# Substitutions in an antibody Fv against a Streptococcus DUF6429 family protein

Target, a DUF6429 family protein from a Streptococcus species: MVKRSAEQAQLDLTLALMYLNRFRERLPKSWGDVKAPYQSWKDYDFDVINQLDEDALIYQSSHRAKYITLTEDGIARAKAILSELEIEDFDF

Starting Fv, with heavy (HC) and light (LC) chains each numbered sequentially: VH: QVQLQESGGDLVKPGGSLRLSCAASGFTFDNYVINWVRQAPGKGLEWLSSIYTFSDDTNYADSVKGRFTISRDNAKNSLYLQMNSLRAEDTAVYYCARRGFDAETGRITAYWGQGTLVTVSS VL: QSALTQPPSASGSPGQSVTISCTGTSSDVGSRFFVSWYQQHPGKAPKLMIYEVSKRPSGVPDRFSGSKSGNTASLTVSGLQAEDEADYFCSSRAAGGVRVFGGGTKLTVL

Folding the sequences together gives this model.
Amino acid sequence: MVKRSAEQAQLDLTLALMYLNRFRERLPKSWGDVKAPYQSWKDYDFDVINQLDEDALIYQSSHRAKYITLTEDGIARAKAILSELEIEDFDF
Amino acid sequence: QVQLQESGGDLVKPGGSLRLSCAASGFTFDNYVINWVRQAPGKGLEWLSSIYTFSDDTNYADSVKGRFTISRDNAKNSLYLQMNSLRAEDTAVYYCARRGFDAETGRITAYWGQGTLVTVSS
Amino acid sequence: QSALTQPPSASGSPGQSVTISCTGTSSDVGSRFFVSWYQQHPGKAPKLMIYEVSKRPSGVPDRFSGSKSGNTASLTVSGLQAEDEADYFCSSRAAGGVRVFGGGTKLTVL
């Protein structure tokens, strides 16, 4: 088992929390099967948000945006973290 | 295999316009953030803009905001940088680049194109 | 200019170690996570060597290591090889999310 630093844990746990608290906009049915991306609110440490953005695990369109968008890599990483911690996702 | 290739660099006069292209292959284009980054001769790197398919907003460095526009054509798996009101300080090699997460190693990866040279000179 | 400060050059002999410094402020390099290092050979695109201060991407050998103390980050290249002769750039992210880069260090292998 590889011990992770407090700094790495801060990044990992924040990303996992963003994933657990994800939401997406309802799109008009006239758009067909297009799915909105998953988003999460920017209620976390700015240095952490900016690092996750730098690593392409999330996308923030501007410094002042109220939310971030989870990328495909961010979702995959978050799921891996939850699995490692034996945490189940919400029942949808 | 992930590949990025820039094209469209040229010699232009100050005040002119130019459109750069970045062709992407080897990955699901829509699922990644792609960046434009430039490097003036003998200088360091400067991030310019990022795009993600589902974002309504794009992100620009202050040095190019209002003059440069990033866009994407999903059908052609291509990214574009429209450059207007060009200045001498825009002379640089322009790269498209992305990062990714390697699930097997748990580490970040990085991919860069070869670059395309833009020269702005009288 | 909020550029990061690097020495313009560094050198070492084959098999030895060299350390390249990157000095910023408490709001960029001094923040916990915001240091990357790039290697660039002449005429080539930059290659990411270090991210998040000390982590290596896949395929980067462990003789490249990163660290920081206070507002100064360091890239250490051990076991120097001729192929390590290149320009090395640090980067960080300042307050407001602004991306900042160093001016580069030319590493010569003697």

All structures and binding outcomes were computed, and none came from experiment.

## The light chain and the acidic helix

Round 1 introduced LC Y51K/K55H. Framework residue LC Tyr51 had grazed the target's Asp55, and LC Lys55 had hydrogen-bonded to its Gln8 (residues without HC or LC are the target's). The variant was predicted to bind more tightly and became the working design. In a shifted pose, LC Lys51 formed a salt bridge with Asp55, LC His55 only brushed Gln8, and HC Asn31 gained hydrogen bonds to the backbone of Leu70 and Glu72. The new charge pair plausibly helped.

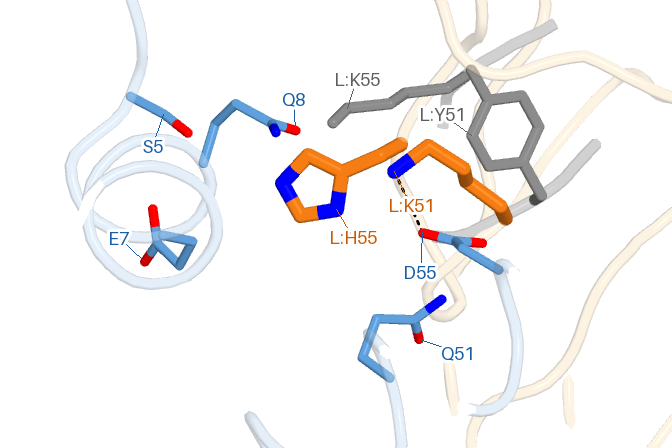
LC Y51K/K55H near target Gln8, Gln51 and Asp55, with old side chains gray, new ones orange and target residues blue. Each close-up shows one of several predicted models, with close polar atoms joined by dashes; the text counts only contacts that most of the models share.

Round 2 combined HC R99W with LC R99S. Both CDR3 arginines had formed salt bridges with Glu54, and the heavy-chain one also lay against Asp55. The model judged the variant far less likely to bind. No reliable pose emerged, perhaps because two positive charges had left an acidic patch.

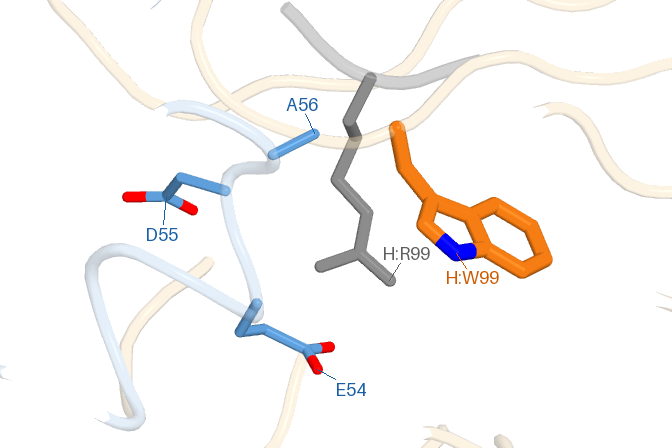
HC R99W laid onto the earlier pose, beside target Glu54 and Asp55.

In round 3, LC F33I/F34T replaced two CDR-L1 rings, the first resting on Asn50 and the second on Asp47 and Gln51. The pair was superior by the score and was kept. LC Ile33 met Asp47, while LC Thr34 met Asn50 and Glu54. Smaller side chains may have fitted this polar helix more easily.

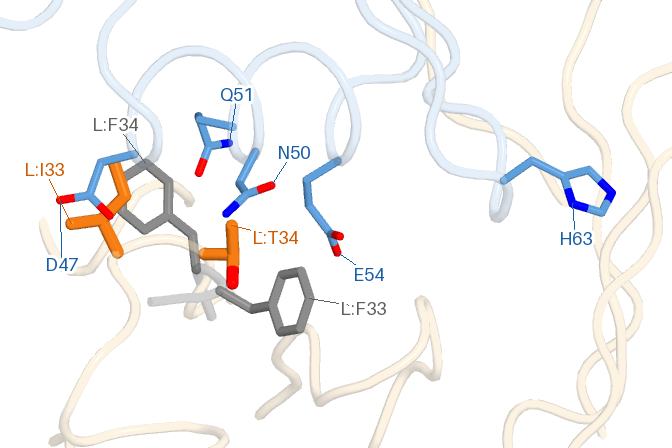
LC F33I/F34T with target Asp47, Asn50, Gln51 and Glu54.

## CDR-H1, CDR-H2 and neighboring light-chain contacts

Round 4 made HC Y32A and LC R32F. HC Tyr32 had packed against Glu72 and hydrogen-bonded to Asp73, whereas LC Arg32 had scarcely reached Asn50. Predicted binding tightened, and both substitutions were carried forward. Neither new residue held a steady contact, but HC Thr28 reached Glu72 and the HC Gly106 backbone bonded to Arg77. Removing the tyrosine may have let the loops settle, though the contacts gave no clear explanation.

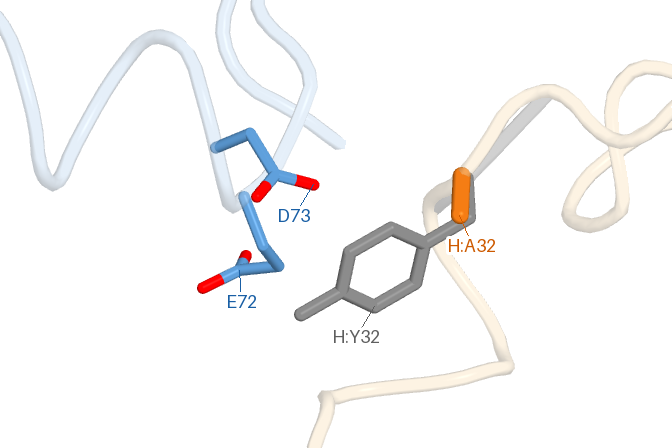
HC Y32A beside target Glu72 and Asp73.

Round 5 paired HC D57T with LC H55T. HC Asp57 had packed against and hydrogen-bonded to Tyr59, and LC His55 had rested on Gln8. This variant was far inferior by the score. It had no dependable pose, and either lost contact could have been responsible.

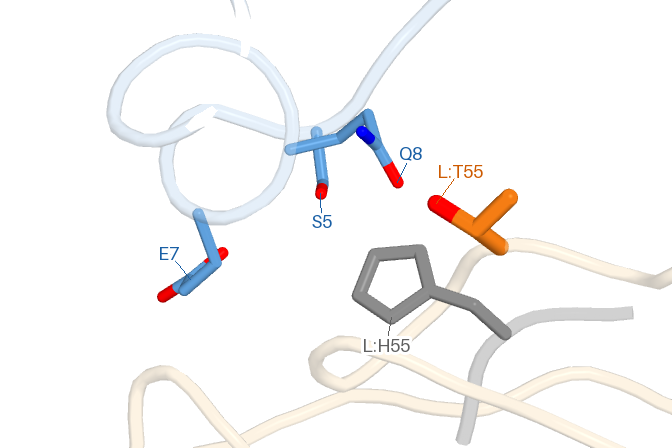
LC H55T near target Ser5, Glu7 and Gln8.

HC T28S/N31Q followed in round 6. HC Thr28 had touched Glu72, while HC Asn31 had lain against Thr71 and Glu72 and hydrogen-bonded to Glu72 and the Leu70 backbone. Much weaker binding was predicted. The pose shifted, with HC Ser28 grazing Glu72 and HC Gln31 packing there without hydrogen bonds. Glutamine may have been too long to preserve the network.

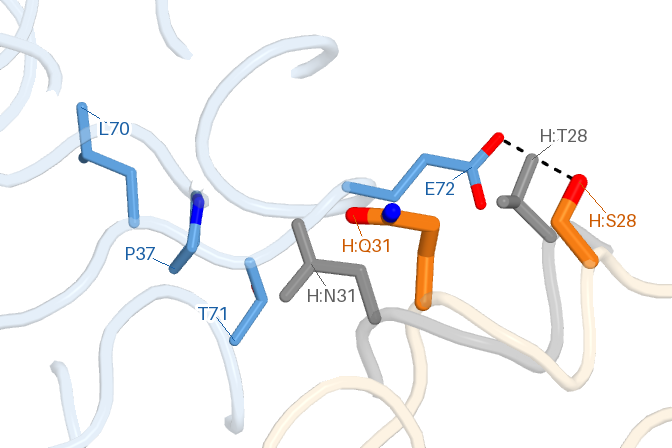
HC T28S/N31Q with target Leu70, Thr71 and Glu72.

Round 7 tested HC Y52K alone, at a CDR-H2 ring that had lain on the strand residues Tyr59 and Thr69. By the model, binding became far less likely. No trustworthy pose was found, suggesting that a flexible, charged chain could not replace the broad aromatic face.

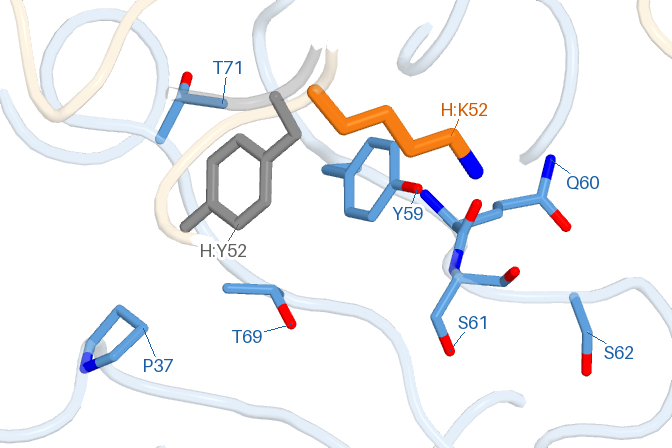
HC Y52K laid onto the earlier pose, near target Tyr59 and Thr69.

In round 8, HC N31H replaced the asparagine bonded to Leu70 and Glu72. The result was far inferior by the score. The Fv adopted a different pose, with HC His31 against Tyr59. Like glutamine, histidine failed to reproduce the hydrogen bonds, which apparently depended on asparagine's short amide.

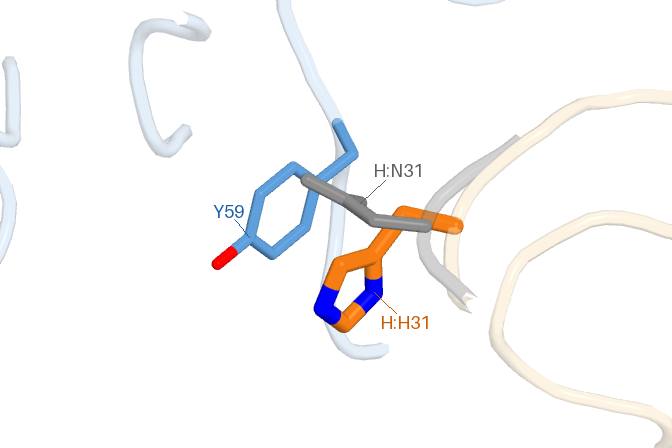
HC N31H near target Tyr59, with the old binder laid onto the new pose.

Round 9 exchanged the aspartate bonded to Tyr59 through HC D57L. The variant was predicted to bind far more weakly. The model could not place it with confidence. Leucine resembles aspartate in shape but has no hydrogen-bonding side chain; given the earlier threonine variant, the carboxylate itself probably mattered.

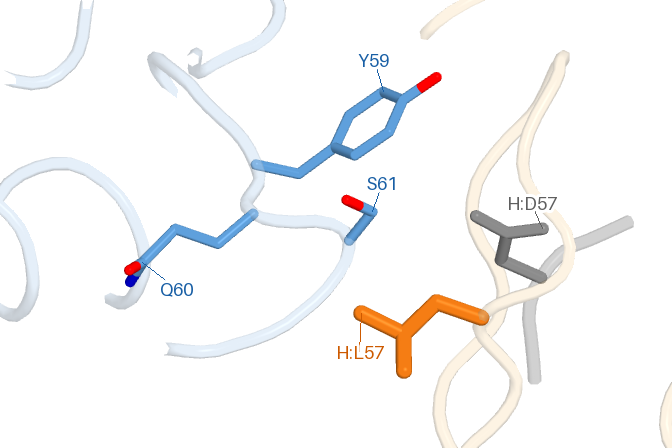
HC D57L beside target Tyr59, Gln60 and Ser61.

## The acidic patch and its flanks

Round 10 introduced HC Y52N/I108F. HC Tyr52 had covered Tyr59 and Thr69, and HC Ile108 in CDR-H3 had touched Asp55 and Leu57. The model rated binding much less likely. HC Phe108 added a contact with Arg77, but HC Asn52 merely brushed His63, and the shifted pose cost HC Asn31 its bond to Leu70. Loss of the tyrosine was a likely cause, as in round 7, although the phenylalanine was never tested alone.

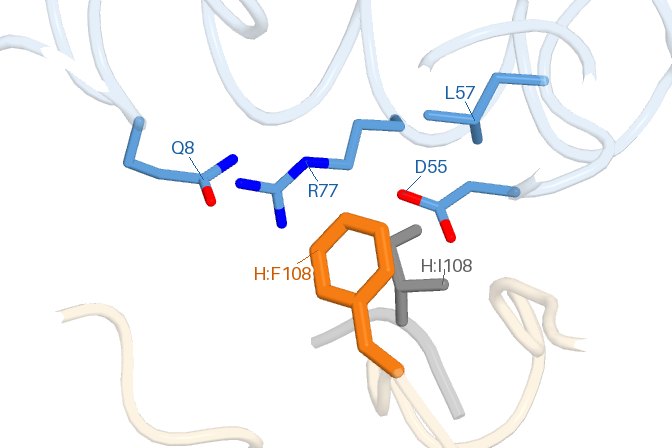
HC I108F among target Asp55, Leu57 and Arg77.

In round 11, LC K51N/R99H changed the residues that had formed salt bridges with Asp55 and Glu54, respectively. Predicted binding was far weaker. No convincing pose remained, probably because asparagine and a largely neutral histidine could not complement the carboxylates.

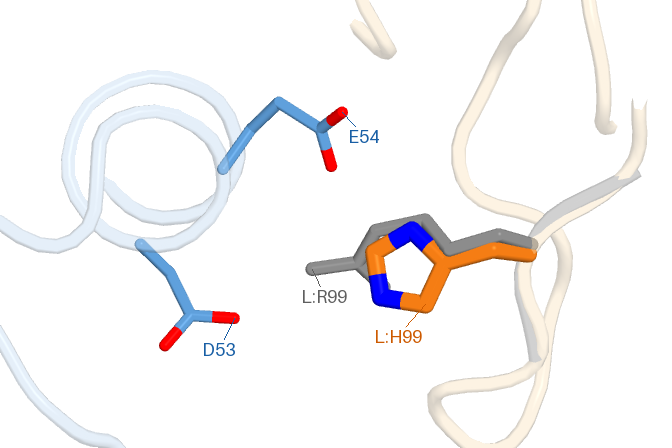
LC R99H laid onto the earlier pose, facing target Asp53 and Glu54.

Round 12 made HC A32N, where the alanine had no stable target contact. The model found this variant more likely to bind, and it became the working design. HC Asn32 lightly touched Ala56, Thr71, Glu72 and Asp73. LC Arg93 gained a salt bridge with Glu54 as HC Arg99 lost one, and HC Ile108 traded Leu57 for Arg77. A modest polar side chain may have filled the space without crowding it.

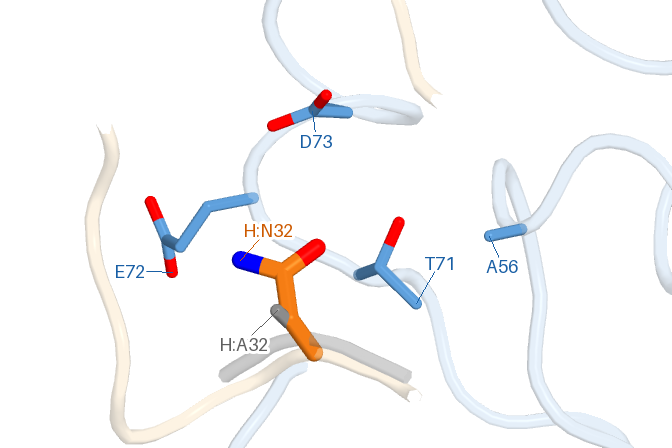
HC A32N with target Ala56, Thr71, Glu72 and Asp73.

Round 13 joined HC F54L with LC R93K. HC Phe54 had rested on the loop residues Val34 and Pro37. LC Arg93 had bridged Asp53 and Glu54 and hydrogen-bonded to the Asn50 backbone. By the score, the variant was greatly inferior. HC Leu54 retained only Pro37 and LC Lys93 only Asp53, so reduced packing and a thinner polar network may both have contributed.

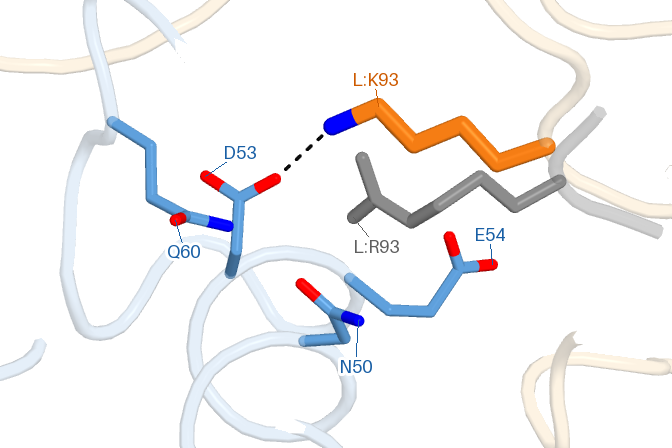
LC R93K with target Asn50, Asp53 and Glu54.

In round 14, LC K51Y restored the starting residue in place of the lysine paired with Asp55. Binding was predicted to weaken. LC Tyr51 only grazed Asp55, and HC Asn31 lost its bond to Leu70. This single reversal supported the inference that the lysine had contributed in round 1.

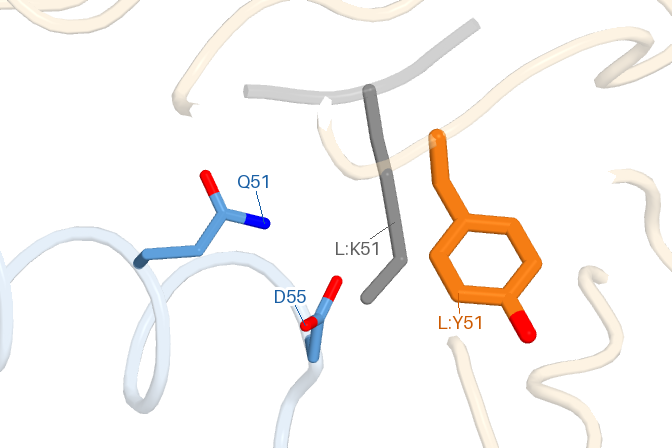
LC K51Y near target Gln51 and Asp55.

Round 15 combined HC T28I, at a contact with Glu72, and LC R93K, at the arginine spanning Asn50, Asp53 and Glu54. The variant was much less likely to bind, by the model. HC Ile28 still touched Glu72, but LC Lys93 again held only Asp53, and LC Arg99 lost its bridge to that residue. The resemblance to round 13 suggested, without proving, that charge alone could not replace arginine's branched hydrogen-bonding group.

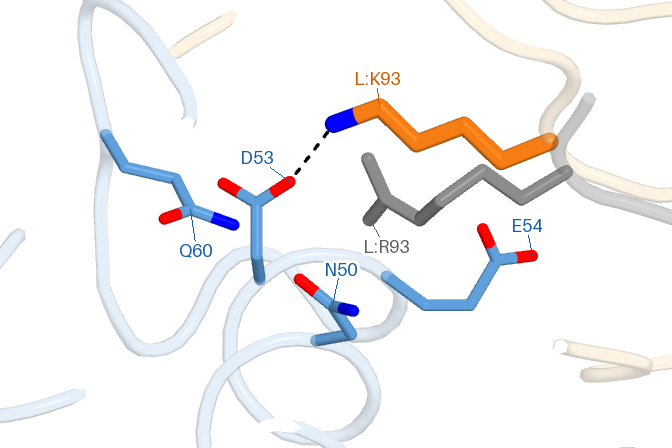
LC R93K beside target Asn50, Asp53 and Glu54.

Round 16 introduced HC R99M and LC R93Y. HC Arg99 had packed on Glu54 and paired with Asp55, while LC Arg93 had engaged Asn50, Asp53 and Glu54. The prediction was for far weaker binding. As in round 2, no credible pose was obtained, again plausibly through loss of two positive charges.

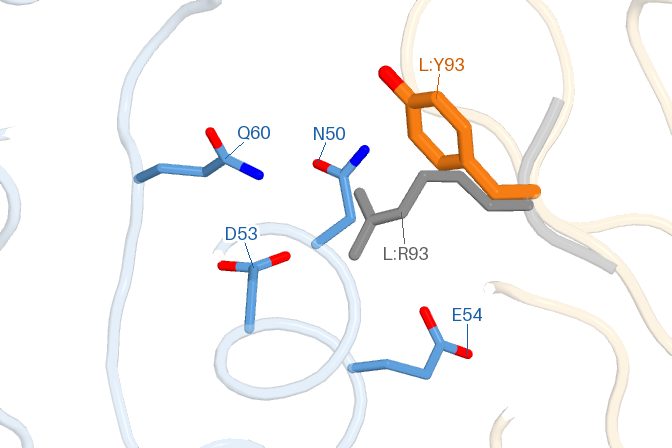
LC R93Y laid onto the earlier pose, near target Asn50, Asp53 and Glu54.

## The overall interface

The best design came from round 12 and carried HC Y32N and LC R32F/F33I/F34T/Y51K/K55H. It was far superior to the start by the score, and its interface was modelled with confidence.

Its sequence: VH: QVQLQESGGDLVKPGGSLRLSCAASGFTFDNNVINWVRQAPGKGLEWLSSIYTFSDDTNYADSVKGRFTISRDNAKNSLYLQMNSLRAEDTAVYYCARRGFDAETGRITAYWGQGTLVTVSS VL: QSALTQPPSASGSPGQSVTISCTGTSSDVGSFITVSWYQQHPGKAPKLMIKEVSHRPSGVPDRFSGSKSGNTASLTVSGLQAEDEADYFCSSRAAGGVRVFGGGTKLTVL

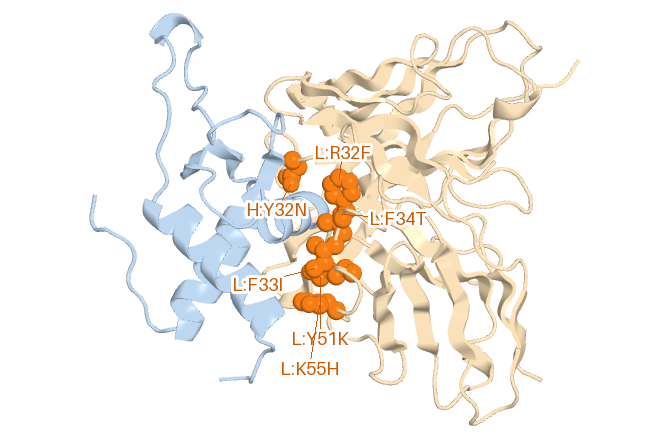
The final complex, with the target pale blue, the binder pale orange and side chains that differ from the start as orange spheres.

The predictions favored positive charge facing Asp53, Glu54 and Asp55, supplied by HC Arg99, LC Arg93, LC Arg99 and LC Lys51. Only the lysine was tested alone. At Tyr59, they favored an aromatic ring at HC 52 and a carboxylate at HC 57. Beside Leu70 to Asp73, they preferred asparagine at HC 31 and HC 32, and smaller residues at LC 33 and LC 34 did well as a pair. HC Phe101 against Asp73 to Ala80 and HC Arg98 paired with Asp73 also supported the modelled interface but were never varied. The predictions argued against removing charge opposite the acidic patch, shortening LC Arg93 to lysine, enlarging HC Asn31, or giving up either HC Tyr52 or HC Asp57.